Client: My target is a RelE/StbE family mRNA interferase toxin from a Spirochaetota type II toxin-antitoxin system: MTVKKYKINIYPSAEKDLLEIKEYFVNKLKTSPNNLFQKFYDSLDLLEFNPTIHSLVKDTYLNQLGYRMYPIDNFLVFYVIVNDEIQIHRFLYGKRDYLLIL

My starting design is a nanobody: QVQLVESGGGLVQPGGSLRLSCAASGIVFDFTYPGWYRQAPGKQRELVARSDYRGNTNYADSVKGRFTISRDNDKSTVYLQMNSLKPEDTAVYYCNIEPAYKVEGRPADSWGQGTQVTVSS

In silico complex, binder last:
């Protein structure tokens, strides 16, 4: 097989983001984040075989660090590729200023 | 810190039913493979039932048709409905939760303390 499969690694910052989003949906909105999370699962399956499918962030500093981002609904996923690993660093509501939080 | 709290064990007559629960905290339960294992005295721990995050399930042959695993992602809880219980089902039942993806700095899986199920006349 000539296609390389990368390993997904959820960083603590992204895990915290996901937990906060879940708490907001379930406890504040009284609805399930299931559709959002299913789209995230599907995006990770794609990334495992296509790590560079999404563009590098345009900001010079984040670009030099290798950050890539892509949308899921109103959220942005931020990741980097290190060796054979795709590191998911953040899962943020898209209207936040990610330059201040990254 | 991942914490798992099992409940629902107890003493029941053969043919009876019990429902085990395991509530998880400190993890995004939605991205996990929860499962139930059991260990009888003097025996090795064995898989009873396992669920993946996409809804697929796997059962030990000895419990197929009698036991049902289910999950409530919003409540971060996995269940084991045990029907038609037999004396052979007597064991300590353990909840296990494995992340579907690696989480940096976290062990590969987490275990509960166990809950005793005793089936006797």

How does it sit?

Consultant: All structures and outcomes here come from a model's assessment of the interface, not from measurement. Numbering is sequential along each chain, not an antibody scheme.

In CDR1, V28 touches target L19, D30 pairs with target K22, and F31 nestles among target L18, F37, F40 and Y41. CDR2 meets target Y41, D42 and D45, while framework residues reach target K22, V26 and S32. CDR3 runs along the target strand from I8 to I10.

Client: Binder V103 only grazes target N9, I10 and E15. How does predicted affinity change with V103Y?

Consultant: It holds steady. Tyrosine rests against target I10 and E15, apparently fitting without benefit. The starting design remains the baseline, which changes only when a round improves on it.

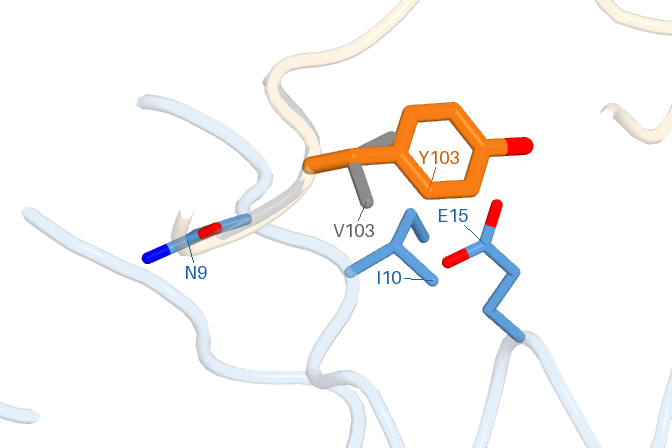
V103Y beside target N9, I10 and E15, with the old side chain gray, the new orange and target residues blue. Throughout, dashed lines are the polar contacts of just the one model drawn; the discussion ignores those that don't recur across predictions.

Client: Binder D30 forms a salt bridge with target K22, touches F37 and makes a backbone hydrogen bond to Y41. Is D30L a help, a hindrance or neither?

Consultant: A predicted hindrance. Leucine keeps only the contact with target F37, so the lost charge pairing probably matters.

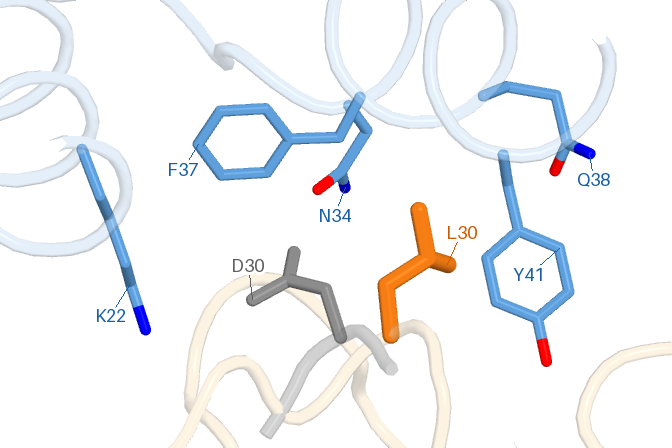
D30L with target K22, N34, F37, Q38 and Y41.

Client: Binder V28 lies against target L19. Does V28D improve binding?

Consultant: No, predicted binding is far worse, and the nanobody cannot be placed reliably. A carboxylate presumably suits this hydrophobic patch poorly.

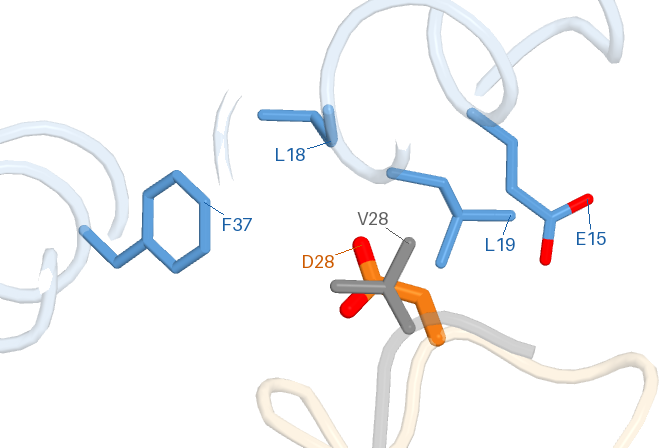
V28D with target E15, L18, L19 and F37.

Client: Binder F31 contacts target L18, F37, F40 and Y41. Does F31W tighten or loosen binding?

Consultant: Seemingly neither, as modelled. Tryptophan keeps the three aromatic partners but loses target L18, which binder V28 picks up. Either ring appears acceptable.

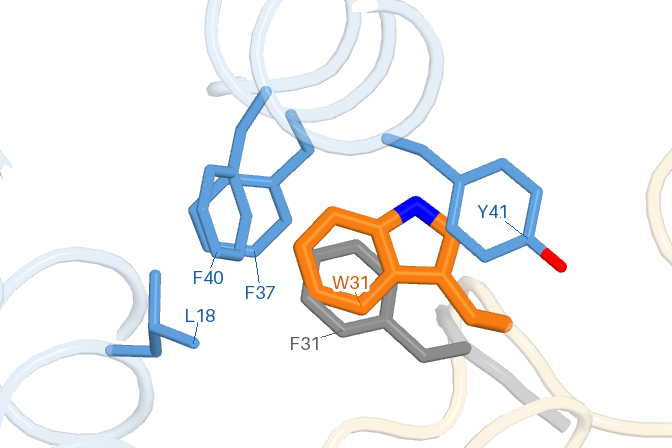
F31W with target L18, F37, F40 and Y41.

Client: Binder F29 just brushes target K22. What does F29E do to predicted affinity?

Consultant: It falls sharply, leaving no dependable pose. So little target contact cannot explain that; phenylalanine may support the shape of CDR1.

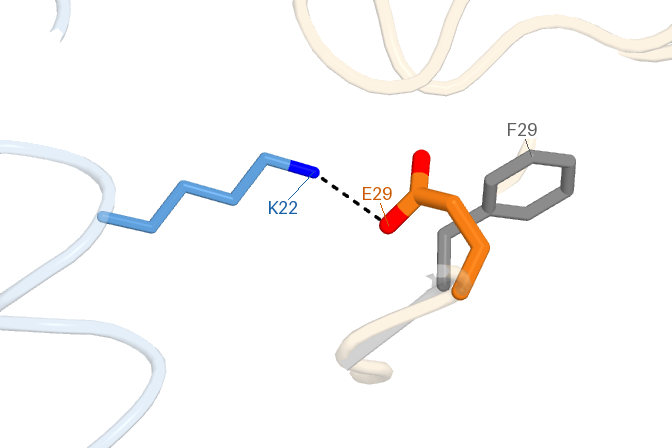
F29E with target K22.

Client: Binder K102 touches target N9, bonds backbone to backbone with I10 and pairs with E85. What is your verdict on K102L?

Consultant: A hindrance, the model says. Leucine adds a backbone bond to target I8, but losing the E85 salt bridge likely outweighs it.

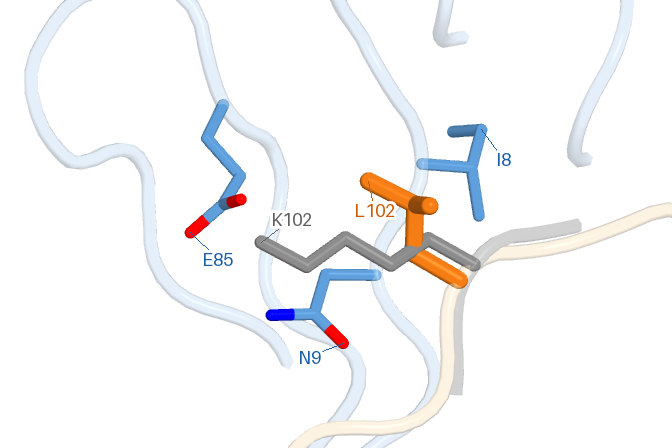
K102L with target I8, N9 and E85.

Client: Back at binder V103, which skims target N9, I10 and E15, does V103K improve binding?

Consultant: No, it makes predicted binding much worse. Lysine gains a salt bridge with target E15, but binder E104 loses hydrogen bonds to target N9 and I10. The new pairing may pull CDR3 out of line.

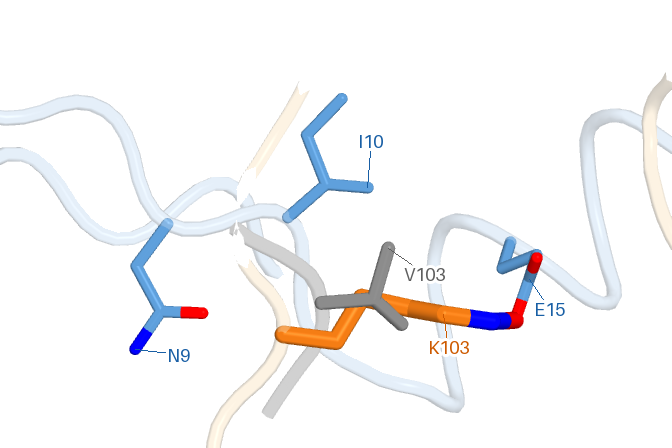
V103K with target N9, I10 and E15.

Client: Binder D30 meets target K22, F37 and Y41. With D30K, is binding tightened or loosened?

Consultant: Greatly loosened, by the look of the prediction, and no trustworthy arrangement emerges. Repulsion from target K22 is the likely cause.

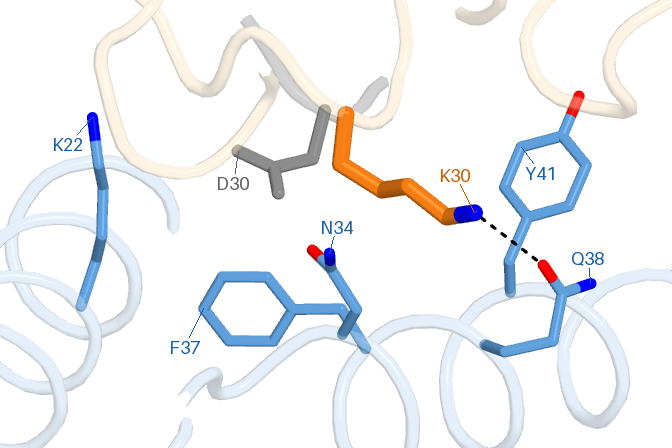
D30K with target K22, N34, F37, Q38 and Y41.

Client: Binder K102 engages target N9, I10 and E85. Describe the effect of K102E.

Consultant: Predicted affinity falls. Glutamate pairs with target K7 but sits near the negative E85, and binder Y101 leaves target I8 and L44. The substitute salt bridge seems inadequate compensation.

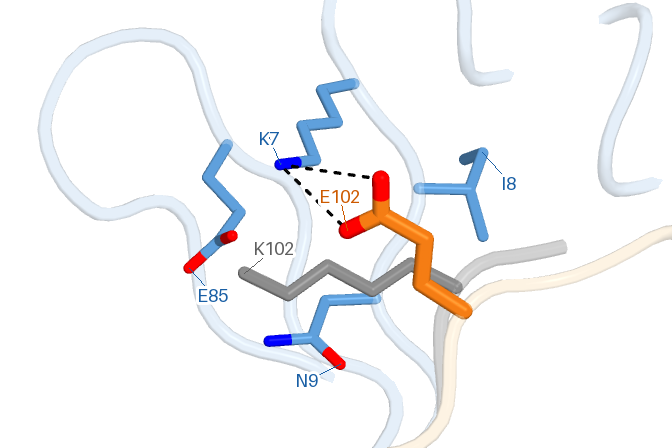
K102E with target K7, I8, N9 and E85.

Client: Binder R54 makes salt bridges with target D42 and D45. Does R54H help or hinder?

Consultant: Neither, really, in the prediction. Histidine gives up both bridges and leans on target Y41, which may offset the loss.

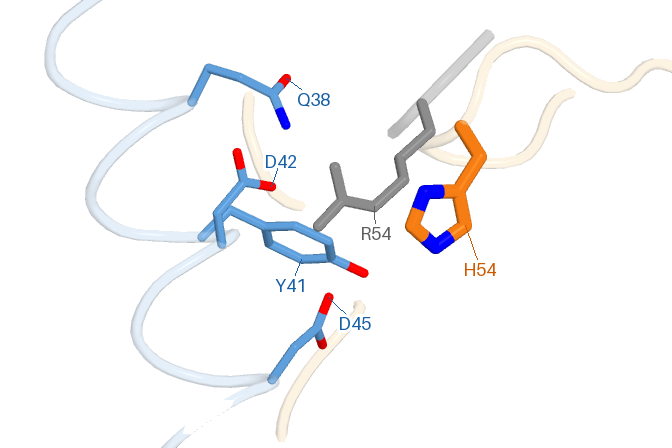
R54H with target Q38, Y41, D42 and D45.

Client: Does R54K, another replacement for that partner of target D42 and D45, improve binding?

Consultant: No, it is predicted to be roughly neutral. Lysine finds no lasting target contact, suggesting those bridges contribute little, as is common for exposed charge pairs.

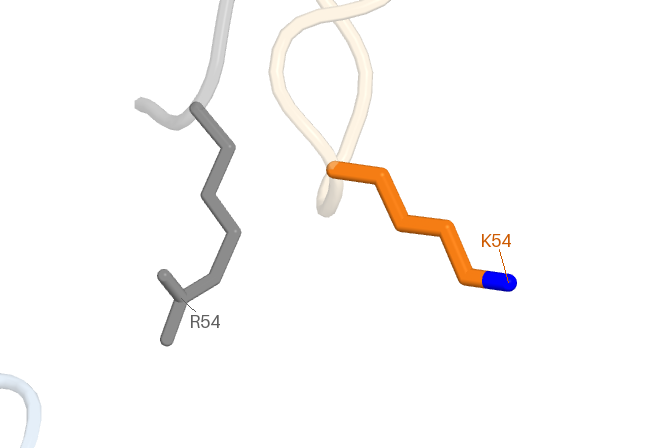
R54K with the old binder laid onto the new pose and no target residue near enough to draw.

Client: Given binder K102's contacts with target N9, I10 and E85, does K102S tighten or loosen things?

Consultant: Modelled binding loosens. Serine retains only the backbone bond to target I10. Contacts elsewhere are unchanged, which points to the lysine side chain itself.

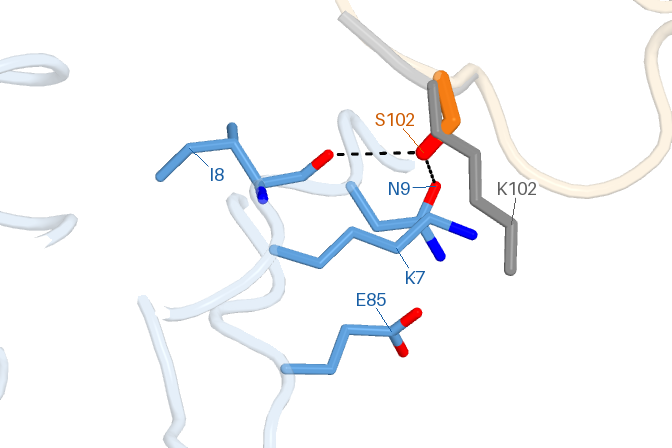
K102S with target K7, I8, N9 and E85.

Client: Binder F29 scarcely reaches target K22. What follows from F29G?

Consultant: Predicted affinity drops steeply. Glycine has the same faint contact, so the contacts offer no explanation. As with glutamate, the loop may miss the ring's support.

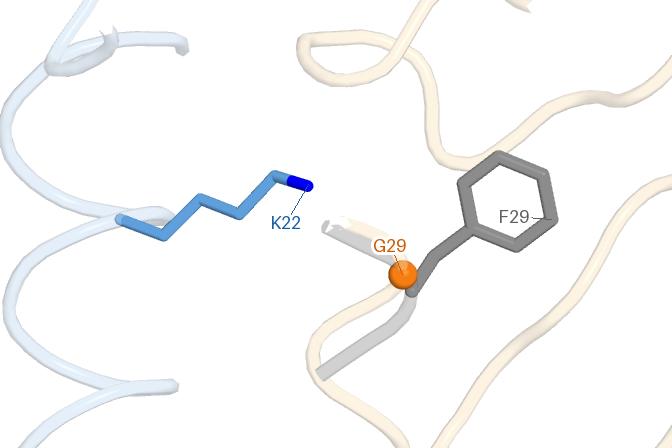
F29G with target K22.

Client: Binder Y101 rests on target I8 and L44. Your verdict on Y101W?

Consultant: A predicted help, and it joins the baseline. Tryptophan keeps both contacts and adds target I10 and Y41, although binder D30 loses its bond to the latter. The larger ring probably covers this hydrophobic surface more fully.

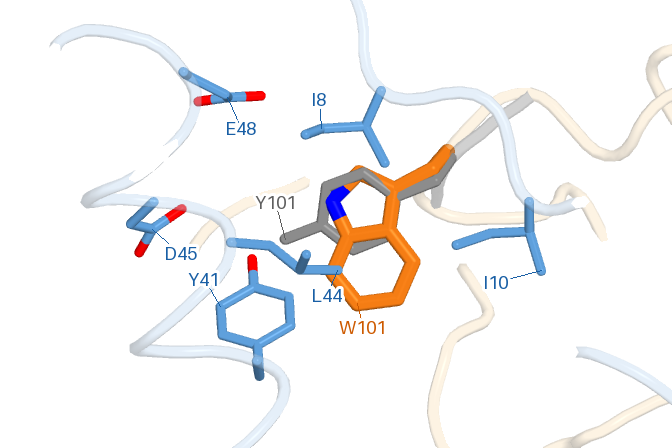
Y101W with target I8, I10, Y41, L44, D45 and E48.

Client: On this baseline, binder K102 still meets target N9, I10 and E85. Does K102F improve binding?

Consultant: No, computed binding is far worse. Phenylalanine touches target K7 and N9 and keeps the I10 bond. Like the earlier replacements here, it forfeits the E85 bridge, and its bulk may add to the cost.

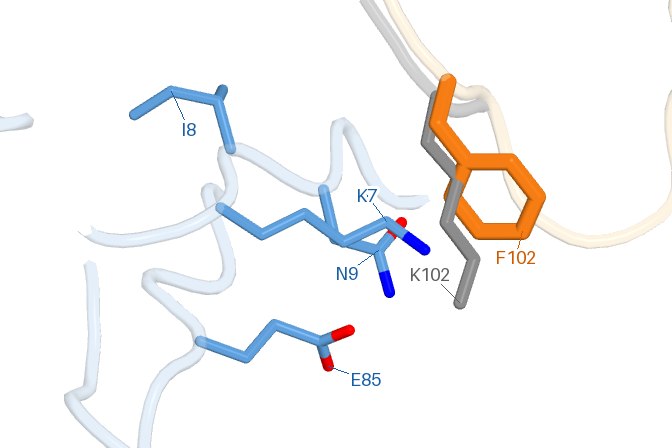
K102F with target K7, I8, N9 and E85.

Client: Binder R106 forms a salt bridge with target E15. Is binding tighter or looser with R106I?

Consultant: Tighter, as predicted, so the baseline now carries Y101W/R106I. Isoleucine makes no consistent target contact, but binder V28 now touches target E15 and bonds to it through the backbone, while binder V103 settles against target I10. Removing arginine may free that glutamate and let both loops seat better.

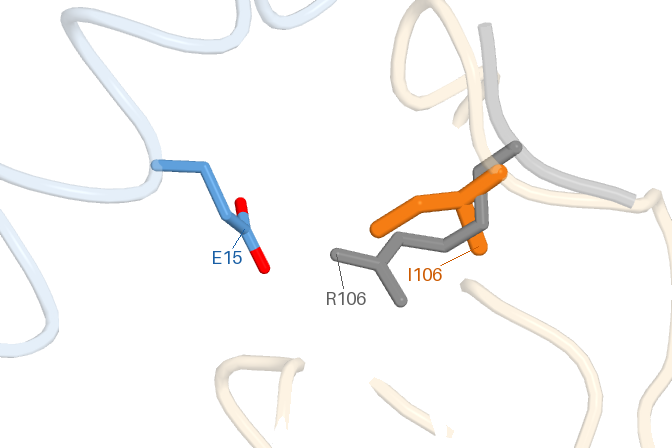
R106I with target E15.

Client: Binder D30 now pairs with target K22 and touches F37. How does affinity respond to D30R?

Consultant: Predicted affinity plunges. Arginine keeps target F37 and hydrogen-bonds to N34 and Q38, but target K22 loses both the salt bridge and its bond to binder N73. Positive charge again seems unwelcome here.

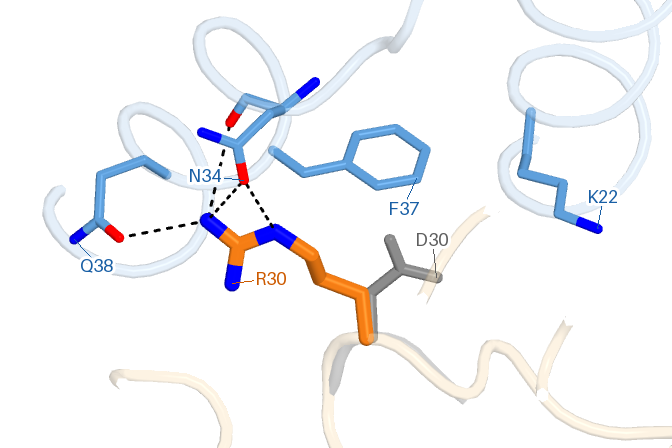
D30R with target K22, N34, F37 and Q38.

Client: Starting from those same contacts with target K22 and F37, is D30E a help or a hindrance?

Consultant: A hindrance, in the model. Glutamate preserves both, salt bridge included, so the contacts don't explain it. Perhaps the shorter aspartate fits with less strain.

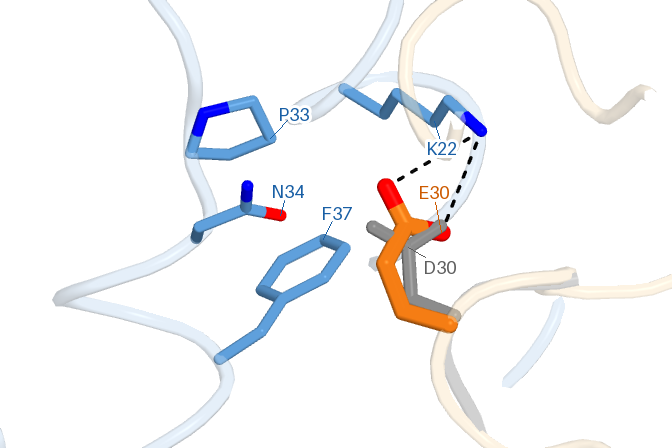
D30E with target K22, P33, N34 and F37.

Client: Which design comes out best overall?

Consultant: Y101W/R106I, with a confidently modelled interface and far better predicted binding than the start: QVQLVESGGGLVQPGGSLRLSCAASGIVFDFTYPGWYRQAPGKQRELVARSDYRGNTNYADSVKGRFTISRDNDKSTVYLQMNSLKPEDTAVYYCNIEPAWKVEGIPADSWGQGTQVTVSS

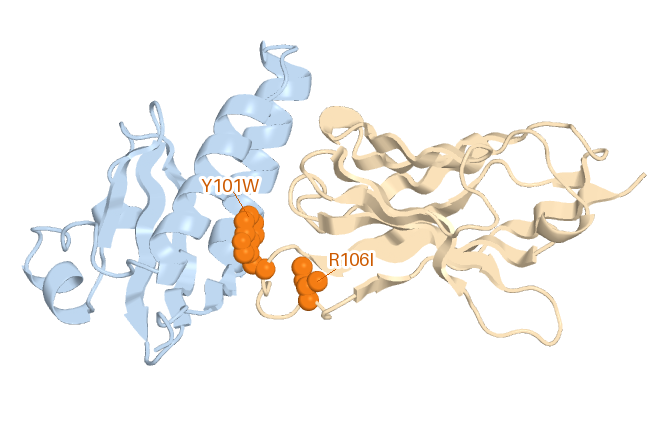
The final complex, with the target pale blue, the binder pale orange and the Y101W/R106I side chains as orange spheres.

Client: So what does this target want from a binder?

Consultant: The predictions favor hydrophobic coverage flanked by specific charge pairs. On the binder, that means tryptophan at 101 over target I8, I10, Y41 and L44, phenylalanine or tryptophan at 31 against target F37, F40 and Y41, and valine at 28 beside target L18 and L19. The favored pairs are binder D30 with target K22, where even glutamate falls short, and binder K102 with target E85.

They also favor keeping binder F29, probably for loop shape, and CDR3's backbone bonds to target I10. Other salt bridges look dispensable: binder position 54 accepts histidine or lysine, and 106 does better as isoleucine than arginine. The binder changes to avoid most are acidic residues at 28 or 29, glycine at 29, positive charge at 30 or 103, and phenylalanine at 102.